Designing a minibinder against a protein from Clunio marinus

A lone arginine stood out at this binding site, the only charged side chain in a patch of valines, isoleucines, leucines and prolines, with a little threonine and alanine. Our target was CLUMA_CG017681, isoform A, from the marine midge Clunio marinus, and the sequence used may be just one domain of it. All the structures and outcomes you will meet here came from computation, with nothing measured by experiment.

The target sequence was: MMKLIVALTLLLAVTNVSGNFWRDCGDGTPAPNWVTSPFCDAVRCTVTRGGTLLGQAQHTSPRSYSQLIIRFTAFVLGIPVVIPNTPGNENACTQLADGVTCPTPANTPIVWNINLPIPTTVPALNNAPVRIELSEGGTSVVCAMVTAIIL

The starting binder, 84 residues long, was: DIYKYPERELLKAIATANPDDAEYLRFVLQFVENFMKHDKRSEEEAKHAEDPEKAQREIEEMQRLFMETFEEAVEEFERRKAAQ

In silico complex, binder last:
Amino acid sequence: MMKLIVALTLLLAVTNVSGNFWRDCGDGTPAPNWVTSPFCDAVRCTVTRGGTLLGQAQHTSPRSYSQLIIRFTAFVLGIPVVIPNTPGNENACTQLADGVTCPTPANTPIVWNINLPIPTTVPALNNAPVRIELSEGGTSVVCAMVTAIIL
Amino acid sequence: DIYKYPERELLKAIATANPDDAEYLRFVLQFVENFMKHDKRSEEEAKHAEDPEKAQREIEEMQRLFMETFEEAVEEFERRKAAQ
């Protein structure tokens, strides 16, 4: 009995340690090379409504982008719901590091300086998957899925 | 009654709401509309399921979870309005 309980506990601990707060979107859209944020631990990101998510992500694309629009989709009971953009901060072309602008250079690592105000006009979300994507002309060109708590 | 006719009552409430309240209610309306599509698809798929009784139980559980989630969102909205 005691050996079985210890073995089960160790299995749960191992699976928890190997998690990451972000992953690719699973639909063939390219993921970032890496993502960092002080609001995220190894499992999830925690933010408050009316606050700001800060972080960085890097992406390398085989082509230039003339437009990069940020979109967020939450999955509530597996049901997609688009989270409204905060006005004035949906244009990722103005958030690129090192003076990079659109059109972006091809085949070059580009860092996005994430500074995303969290809308006050949505319900709280408890441990929900959130699809974060950059799009050009309505087509997703970079996508990450994060696990989020929005307070 | 918003709990009996969610889509209709949300549309009526949005029509007279201030911009922030309307944005909140539009988020809830998206959830309702997308759930209705999901539920209709599930009901159609259940007609051809290998185990129709299990499929029906899963549909009913999802409907219950939806109503609980919807009620929580409406209660939060009412709390925000009361604080205005």
């Amino acid at each position: 009995m005691m050996k079985l309980i210890v073995a089960l506990t160790l299995l749960l601990a191992v699976t928890n340690v190997s998690g990451n707060f972000w992953r690719d979107c699973g639909d063939g859209t390219p993921a970032p090379n890496w993502v960092t944020s002080p609001f995220c631990d190894a499992v999830r990101c925690t933010v408050t409504r009316g606050g700001t998510l800060l972080g960085q992500a890097q992406h390398t694309s085989p082509r230039s982008y003339s437009q990069l629009i940020i979109r967020f989709t939450a999955f509530v009971l597996g049901i997609p719901v688009v989270i409204p953009n905060t006005p004035g901060n949906e244009n990722a072309c103005t958030q690129l590091a090192d003076g990079v602008t659109c059109p972006t250079p091809a085949n070059t690592p580009i860092v996005w300086n994430i500074n995303l105000p969290i809308p006050t006009t949505v319900p709280a979300l408890n441990n929900a998957p959130v699809r974060i994507e950059l799009s050009e002309g309505g087509t997703s060109v970079v996508c990450a899925m994060v696990t989020a708590i929005i307070l | 009654d918003i709990y009996k006719y969610p889509e209709r009552e949300l549309l009526k409430a949005i029509a007279t709401a201030n911009p922030d309240d309307a944005e909140y209610l539009r988020f809830v309306l998206q959830f309702v509309e997308n759930f209705m599509k999901h539920d209709k698809r599930s009901e159609e798929e259940a007609k051809h399921a290998e185990d129709p009784e299990k499929a029906q139980r899963e549909i009913e559980e999802m409907q219950r979870l939806f109503m609980e989630t919807f009620e929580e969102a409406v209660e939060e909205f009412e709390r925000r309005k009361a604080a205005q």

That arginine was the target's Arg49. Around the site, strands supplied Val76, Ile79, Pro80, Val81, Val82 and Leu125, while loops supplied Leu77, Ile83, Pro84 and the run from Thr120 to Ala124. The binder faced them with its second and third helices. Each mutant was made from the best design so far, which I'll call the reference, and was compared with it.

We began with tryptophan in place of the binder's Met62, and predicted binding was much weaker than for the reference. The methionine, on the third helix, had rested against the target's Leu77 and Ile79. Tryptophan kept Ile79 but traded the packing with Leu77 for a hydrogen bond to its backbone. Elsewhere, the binder's Phe35 reached Ile79 and its Arg80 reached Thr121, while its Tyr24 lost Val122, His38 lost Ile79, and Glu76 lost a hydrogen bond to the Ala124 backbone. Such scattered changes suggested that the bulky ring had shifted the whole fit.

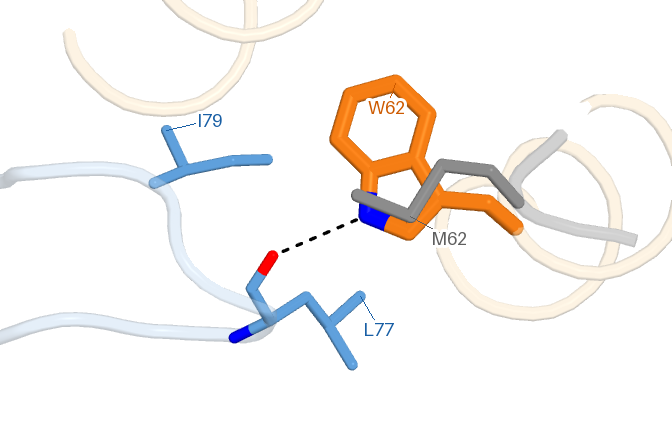
Tryptophan in place of Met62 beside the target's Leu77 and Ile79, with the old side chain gray, the new one orange and target residues blue. Each close-up shows one of several predicted models, with close polar atoms joined by dashes; the description keeps to bonds found in a majority of the models.

Glutamine in place of the binder's Arg80 was expected to weaken binding greatly. From the third helix, the arginine had given a hydrogen bond to the backbone of the target's Thr120, and without it the complex could not be modelled reliably. Glutamine can also donate hydrogen bonds, but it is shorter and uncharged, so it may have lacked the reach or the attraction for that loop.

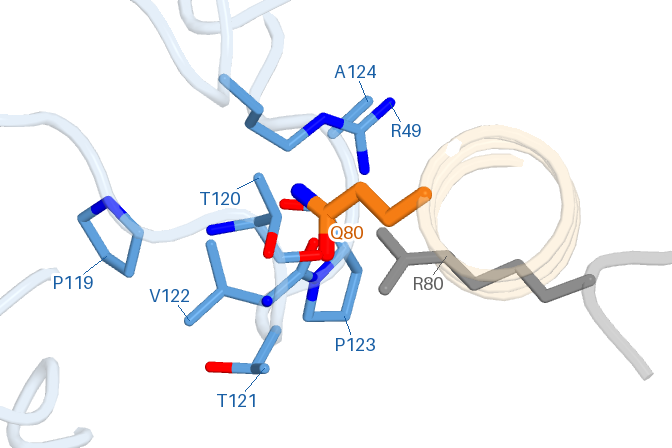
Glutamine in place of Arg80, overlaid on the reference pose, with the target's Arg49 and Pro119 through Ala124.

Glycine in place of the binder's Thr16 appeared, in the modelling, to improve binding to the target. This position lay on the first helix, and neither residue made lasting contact with the target, so the contacts did not explain the gain. The mutant became the new reference.

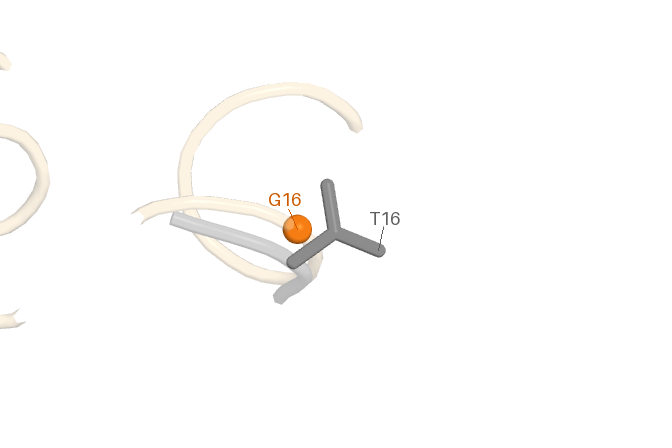
Glycine in place of Thr16, with no target residue near enough to be drawn.

Introduced into the binder, alanine in place of Met62 gave an improved predicted affinity. The methionine's contacts with the target's Leu77 and Ile79 disappeared, and the binder's Phe35 moved against Ile79. Phe35 had done that in the tryptophan mutant too, so it could hardly be the whole story. Taken together, the two mutants suggested that this spot was crowded and that a small side chain let the helices settle. Ala62 joined Gly16 in the reference.

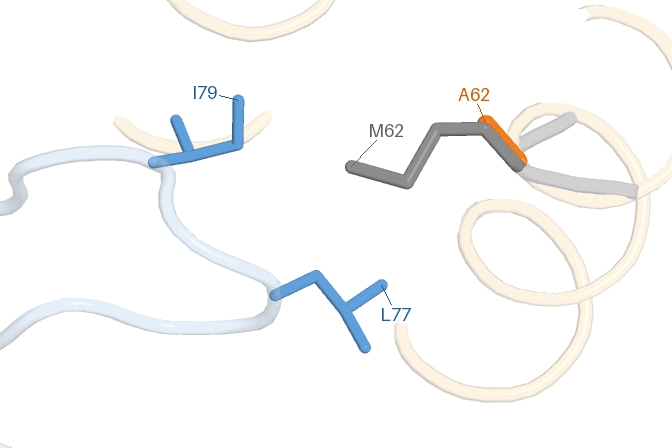
Alanine in place of Met62, near the target's Leu77 and Ile79.

With asparagine in place of the binder's Gln30, predicted binding was far weaker than for the reference. The glutamine, on the second helix, had lain along the target's Val81 and Val82 and hydrogen-bonded to the Val82 backbone. The mutant had no dependable placement on the target. Asparagine carries the same amide on a chain one carbon shorter, which probably left it short of that backbone.

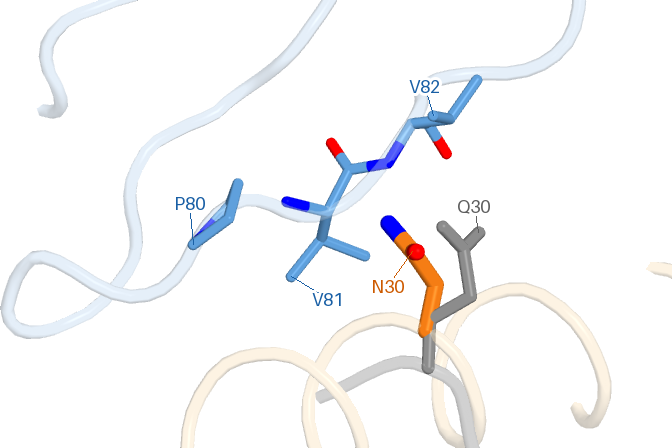
Asparagine in place of Gln30, overlaid on the reference pose, with the target's Pro80, Val81 and Val82.

Tyrosine in place of the binder's Leu65 was expected to weaken binding severely. The leucine, on the third helix, had touched the target's Leu77, and with tyrosine the model could not settle on an arrangement. One helical turn from position 62, this looked like another place with too little room for a large ring.

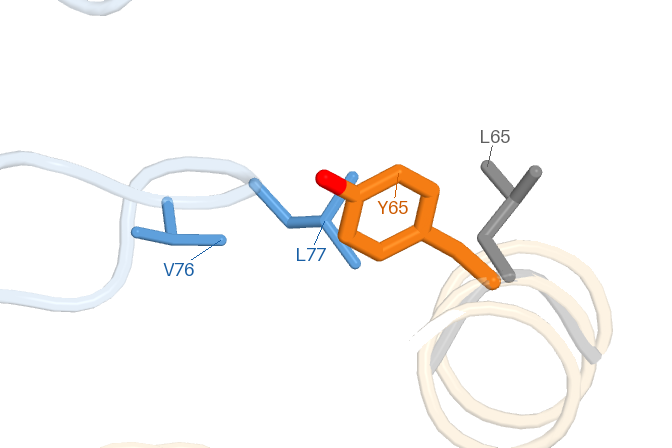
Tyrosine in place of Leu65, overlaid on the reference pose, with the target's Val76 and Leu77.

Asparagine in place of the binder's Phe31 appeared to impair predicted binding badly. The phenylalanine, on the second helix, had covered the target's Val76, Ile79 and Val81, and no trustworthy complex emerged without it. A small polar amide would presumably leave those greasy side chains uncovered while finding no hydrogen-bonding partner among them.

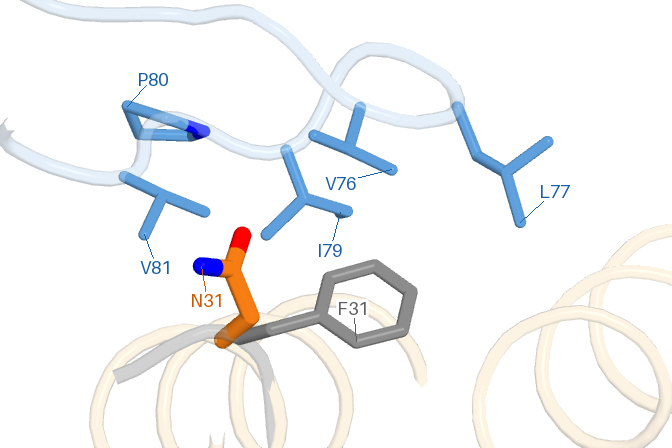
Asparagine in place of Phe31, overlaid on the reference pose, with the target's Val76, Leu77, Ile79, Pro80 and Val81.

Isoleucine in place of the binder's Phe27 gave a heavily compromised predicted affinity. Look at what this ring on the second helix had been doing: it touched the target's Val81, Val82 and Ile83 on one side and Val122 and Pro123 on the other. The mutant's position on the target was uncertain. Isoleucine is hydrophobic too, so the likely trouble was size and shape, with a short, branched side chain unable to bridge the two segments.

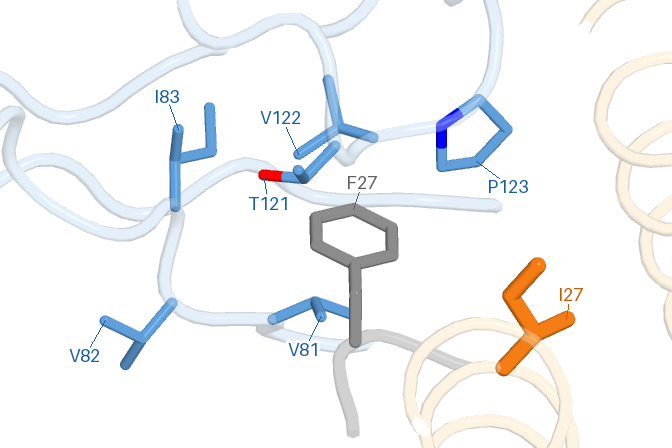
Isoleucine in place of Phe27, overlaid on the reference pose, with the target's Val81 through Ile83 and Thr121 through Pro123.

Set against the reference, isoleucine in place of the binder's Phe31 was much weaker in predicted binding. Here we could see what had gone. Isoleucine still touched the target's Val81, but no longer Val76 or Ile79. The binder's Arg80 also lost a hydrogen bond that, in this reference, it made to the Val122 backbone. Being nonpolar was apparently not enough, and the breadth of the ring seemed to matter.

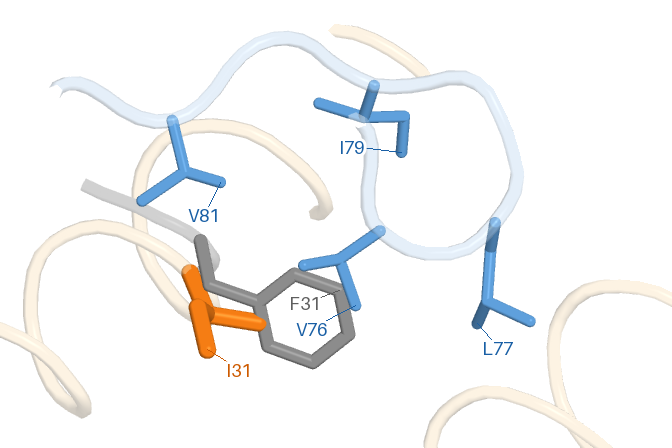
Isoleucine in place of Phe31, with the target's Val76, Leu77, Ile79 and Val81.

Tryptophan in place of the binder's Ala73 was expected to improve binding. The alanine, on the third helix, had made no persistent contact, whereas the indole ring lay against the target's Val76, Pro123 and Leu125. The binder's Glu76 gave up its contact with Pro123, and its Arg80 lost the hydrogen bond to the Val122 backbone. The new hydrophobic packing evidently outweighed those losses, probably by filling space that alanine had left empty. Trp73 was carried into the reference.

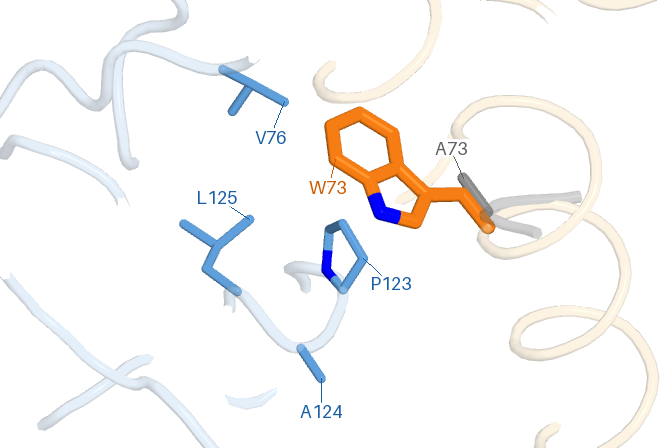
Tryptophan in place of Ala73, with the target's Val76, Pro123, Ala124 and Leu125.

Glutamate in place of the binder's Gln30 appeared, by prediction, to impair binding sharply. The glutamine had offered its contacts with the target's Val81 and Val82 and its backbone hydrogen bond, and the mutant could not be placed with any certainty. Glutamate has the same length, but it cannot donate a hydrogen bond and it brings a charge up against valines. Alongside the asparagine result, this suggested a need for both the reach and the neutral amide of glutamine.

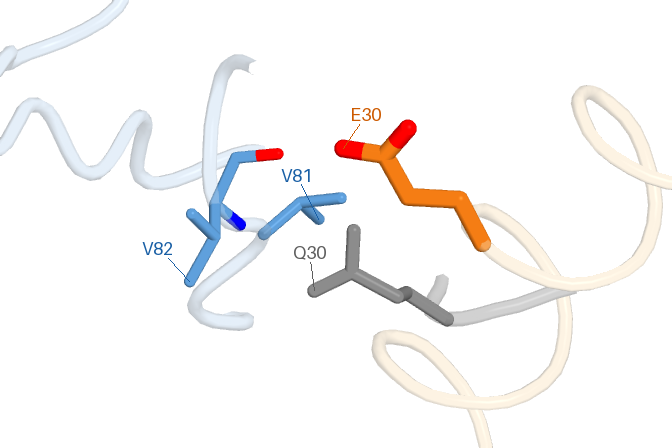
Glutamate in place of Gln30, overlaid on the reference pose, with the target's Val81 and Val82.

Introduced into the binder, glutamine in place of Glu76 left the predicted affinity essentially conserved. This brought us back to the target's Arg49, with which the glutamate had formed a salt bridge from the third helix. Glutamine hydrogen-bonded to the arginine instead, kept the bond to the Ala124 backbone, and touched Pro123. The charge therefore seemed dispensable so long as the polar links survived. The reference kept Glu76.

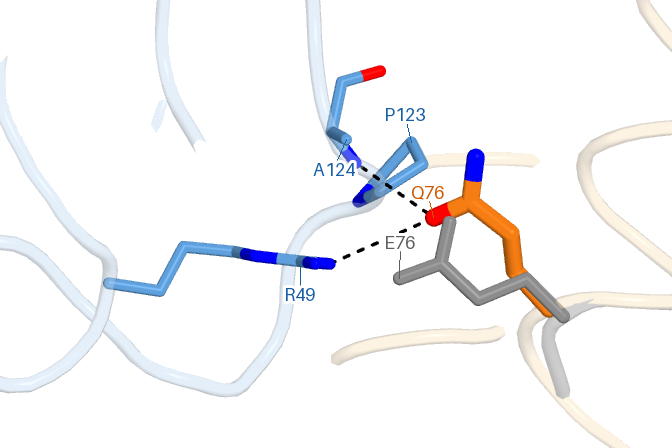
Glutamine in place of Glu76, with the target's Arg49, Pro123 and Ala124.

Aspartate in place of the binder's Glu23 was about equivalent to the reference in predicted binding. The glutamate, on the second helix, had touched the target's Pro84 and Thr121 and hydrogen-bonded to the threonine. The shorter aspartate only rested against Thr121. The lost interactions apparently contributed little, perhaps because water competed for them. Glu23 stayed.

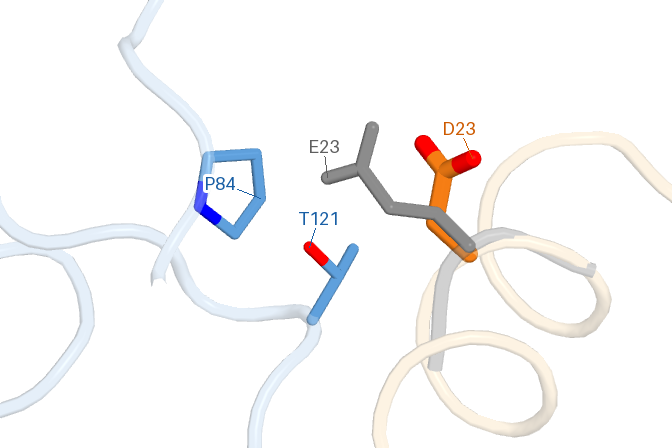
Aspartate in place of Glu23, with the target's Pro84 and Thr121.

Alanine in place of the binder's Leu65 was expected to leave binding about as it was. Even this small side chain still touched the target's Leu77, and the binder's Glu76 regained contact with Pro123. Recalling the tyrosine, we could infer that the position tolerated losing bulk far better than gaining a ring. The reference retained leucine.

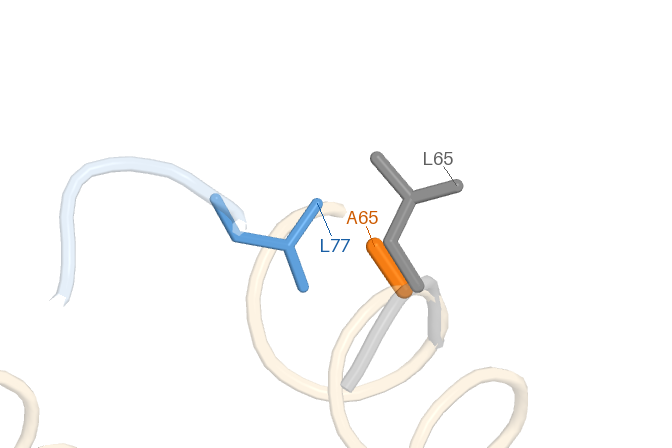
Alanine in place of Leu65, beside the target's Leu77.

Tyrosine in place of the binder's Phe31 appeared to do great harm to predicted binding. Only a hydroxyl had been added to the ring that covered the target's Val76, Ile79 and Val81, yet no credible bound arrangement was found. That hydroxyl may have clashed, or been buried without a partner. With asparagine and isoleucine, it pointed to a patch suited to a broad, wholly nonpolar ring.

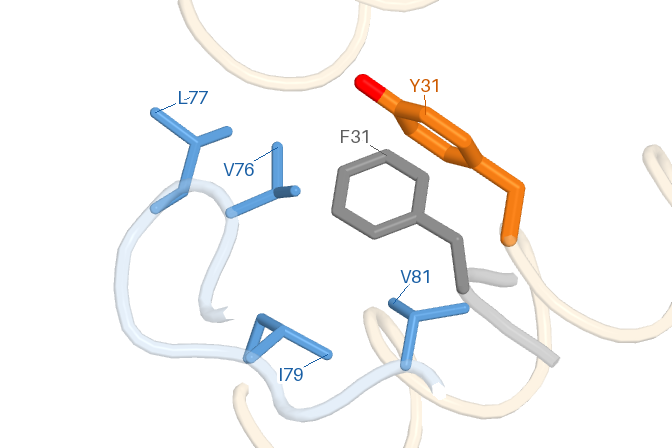
Tyrosine in place of Phe31, overlaid on the reference pose, with the target's Val76, Leu77, Ile79 and Val81.

Lysine in place of the binder's Trp73 gave a greatly compromised predicted affinity. The ring that had met the target's Val76, Pro123 and Leu125 was gone, and the modelled complex became unreliable. Since the earlier designs had docked with only alanine here, lost packing was probably not the sole cause. Lysine would also put a positive charge against a hydrophobic patch, not far from the target's Arg49.

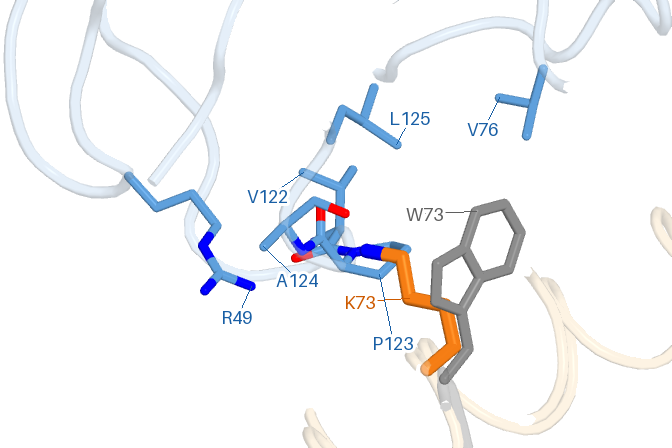
Lysine in place of Trp73, overlaid on the reference pose, with the target's Arg49, Val76 and Val122 through Leu125.

So the best design overall carried glycine in place of Thr16, alanine in place of Met62 and tryptophan in place of Ala73. It was predicted to bind far better than the starting design, and its interface was modelled with confidence.

Its sequence was: DIYKYPERELLKAIAGANPDDAEYLRFVLQFVENFMKHDKRSEEEAKHAEDPEKAQREIEEAQRLFMETFEEWVEEFERRKAAQ

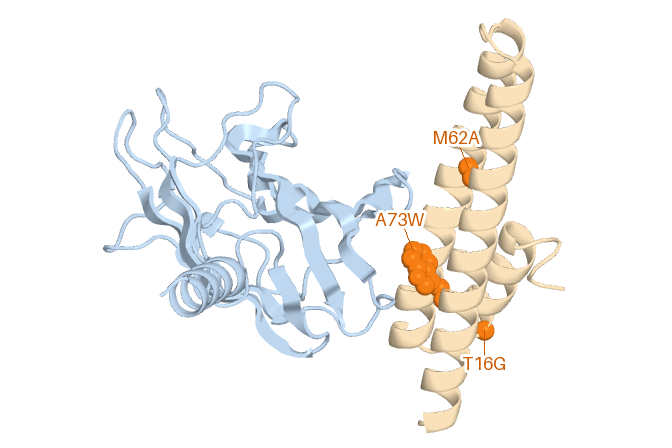
The whole final complex, with the target pale blue, the binder pale orange and the side chains that differ from the start as orange spheres.

What, then, did this target want? The predictions favored large hydrophobic rings at three binder positions: Phe27 bridging the target's Val81 to Ile83 stretch and Pro123, Phe31 over Val76, Ile79 and Val81, and Trp73 against Val76, Pro123 and Leu125. They also favored long hydrogen-bond donors that reached the target's backbone, namely the binder's Gln30 to Val82 and Arg80 to Thr120. The binder's Asp20, Tyr24, Asn34, Phe35 and His38 made contacts too, but were never varied.

There was more freedom at binder position 76, where glutamate or glutamine could meet the target's Arg49, and at 23, where either acid served. Near the target's Leu77, the predictions favored alanine at 62 and accepted leucine or alanine at 65, while away from the interface they preferred glycine to threonine at 16. The things to avoid were bulky rings at 62 and 65, shorter side chains at 27, 30, 31 and 80, a charge at 30 or 73, and even one added hydroxyl at 31.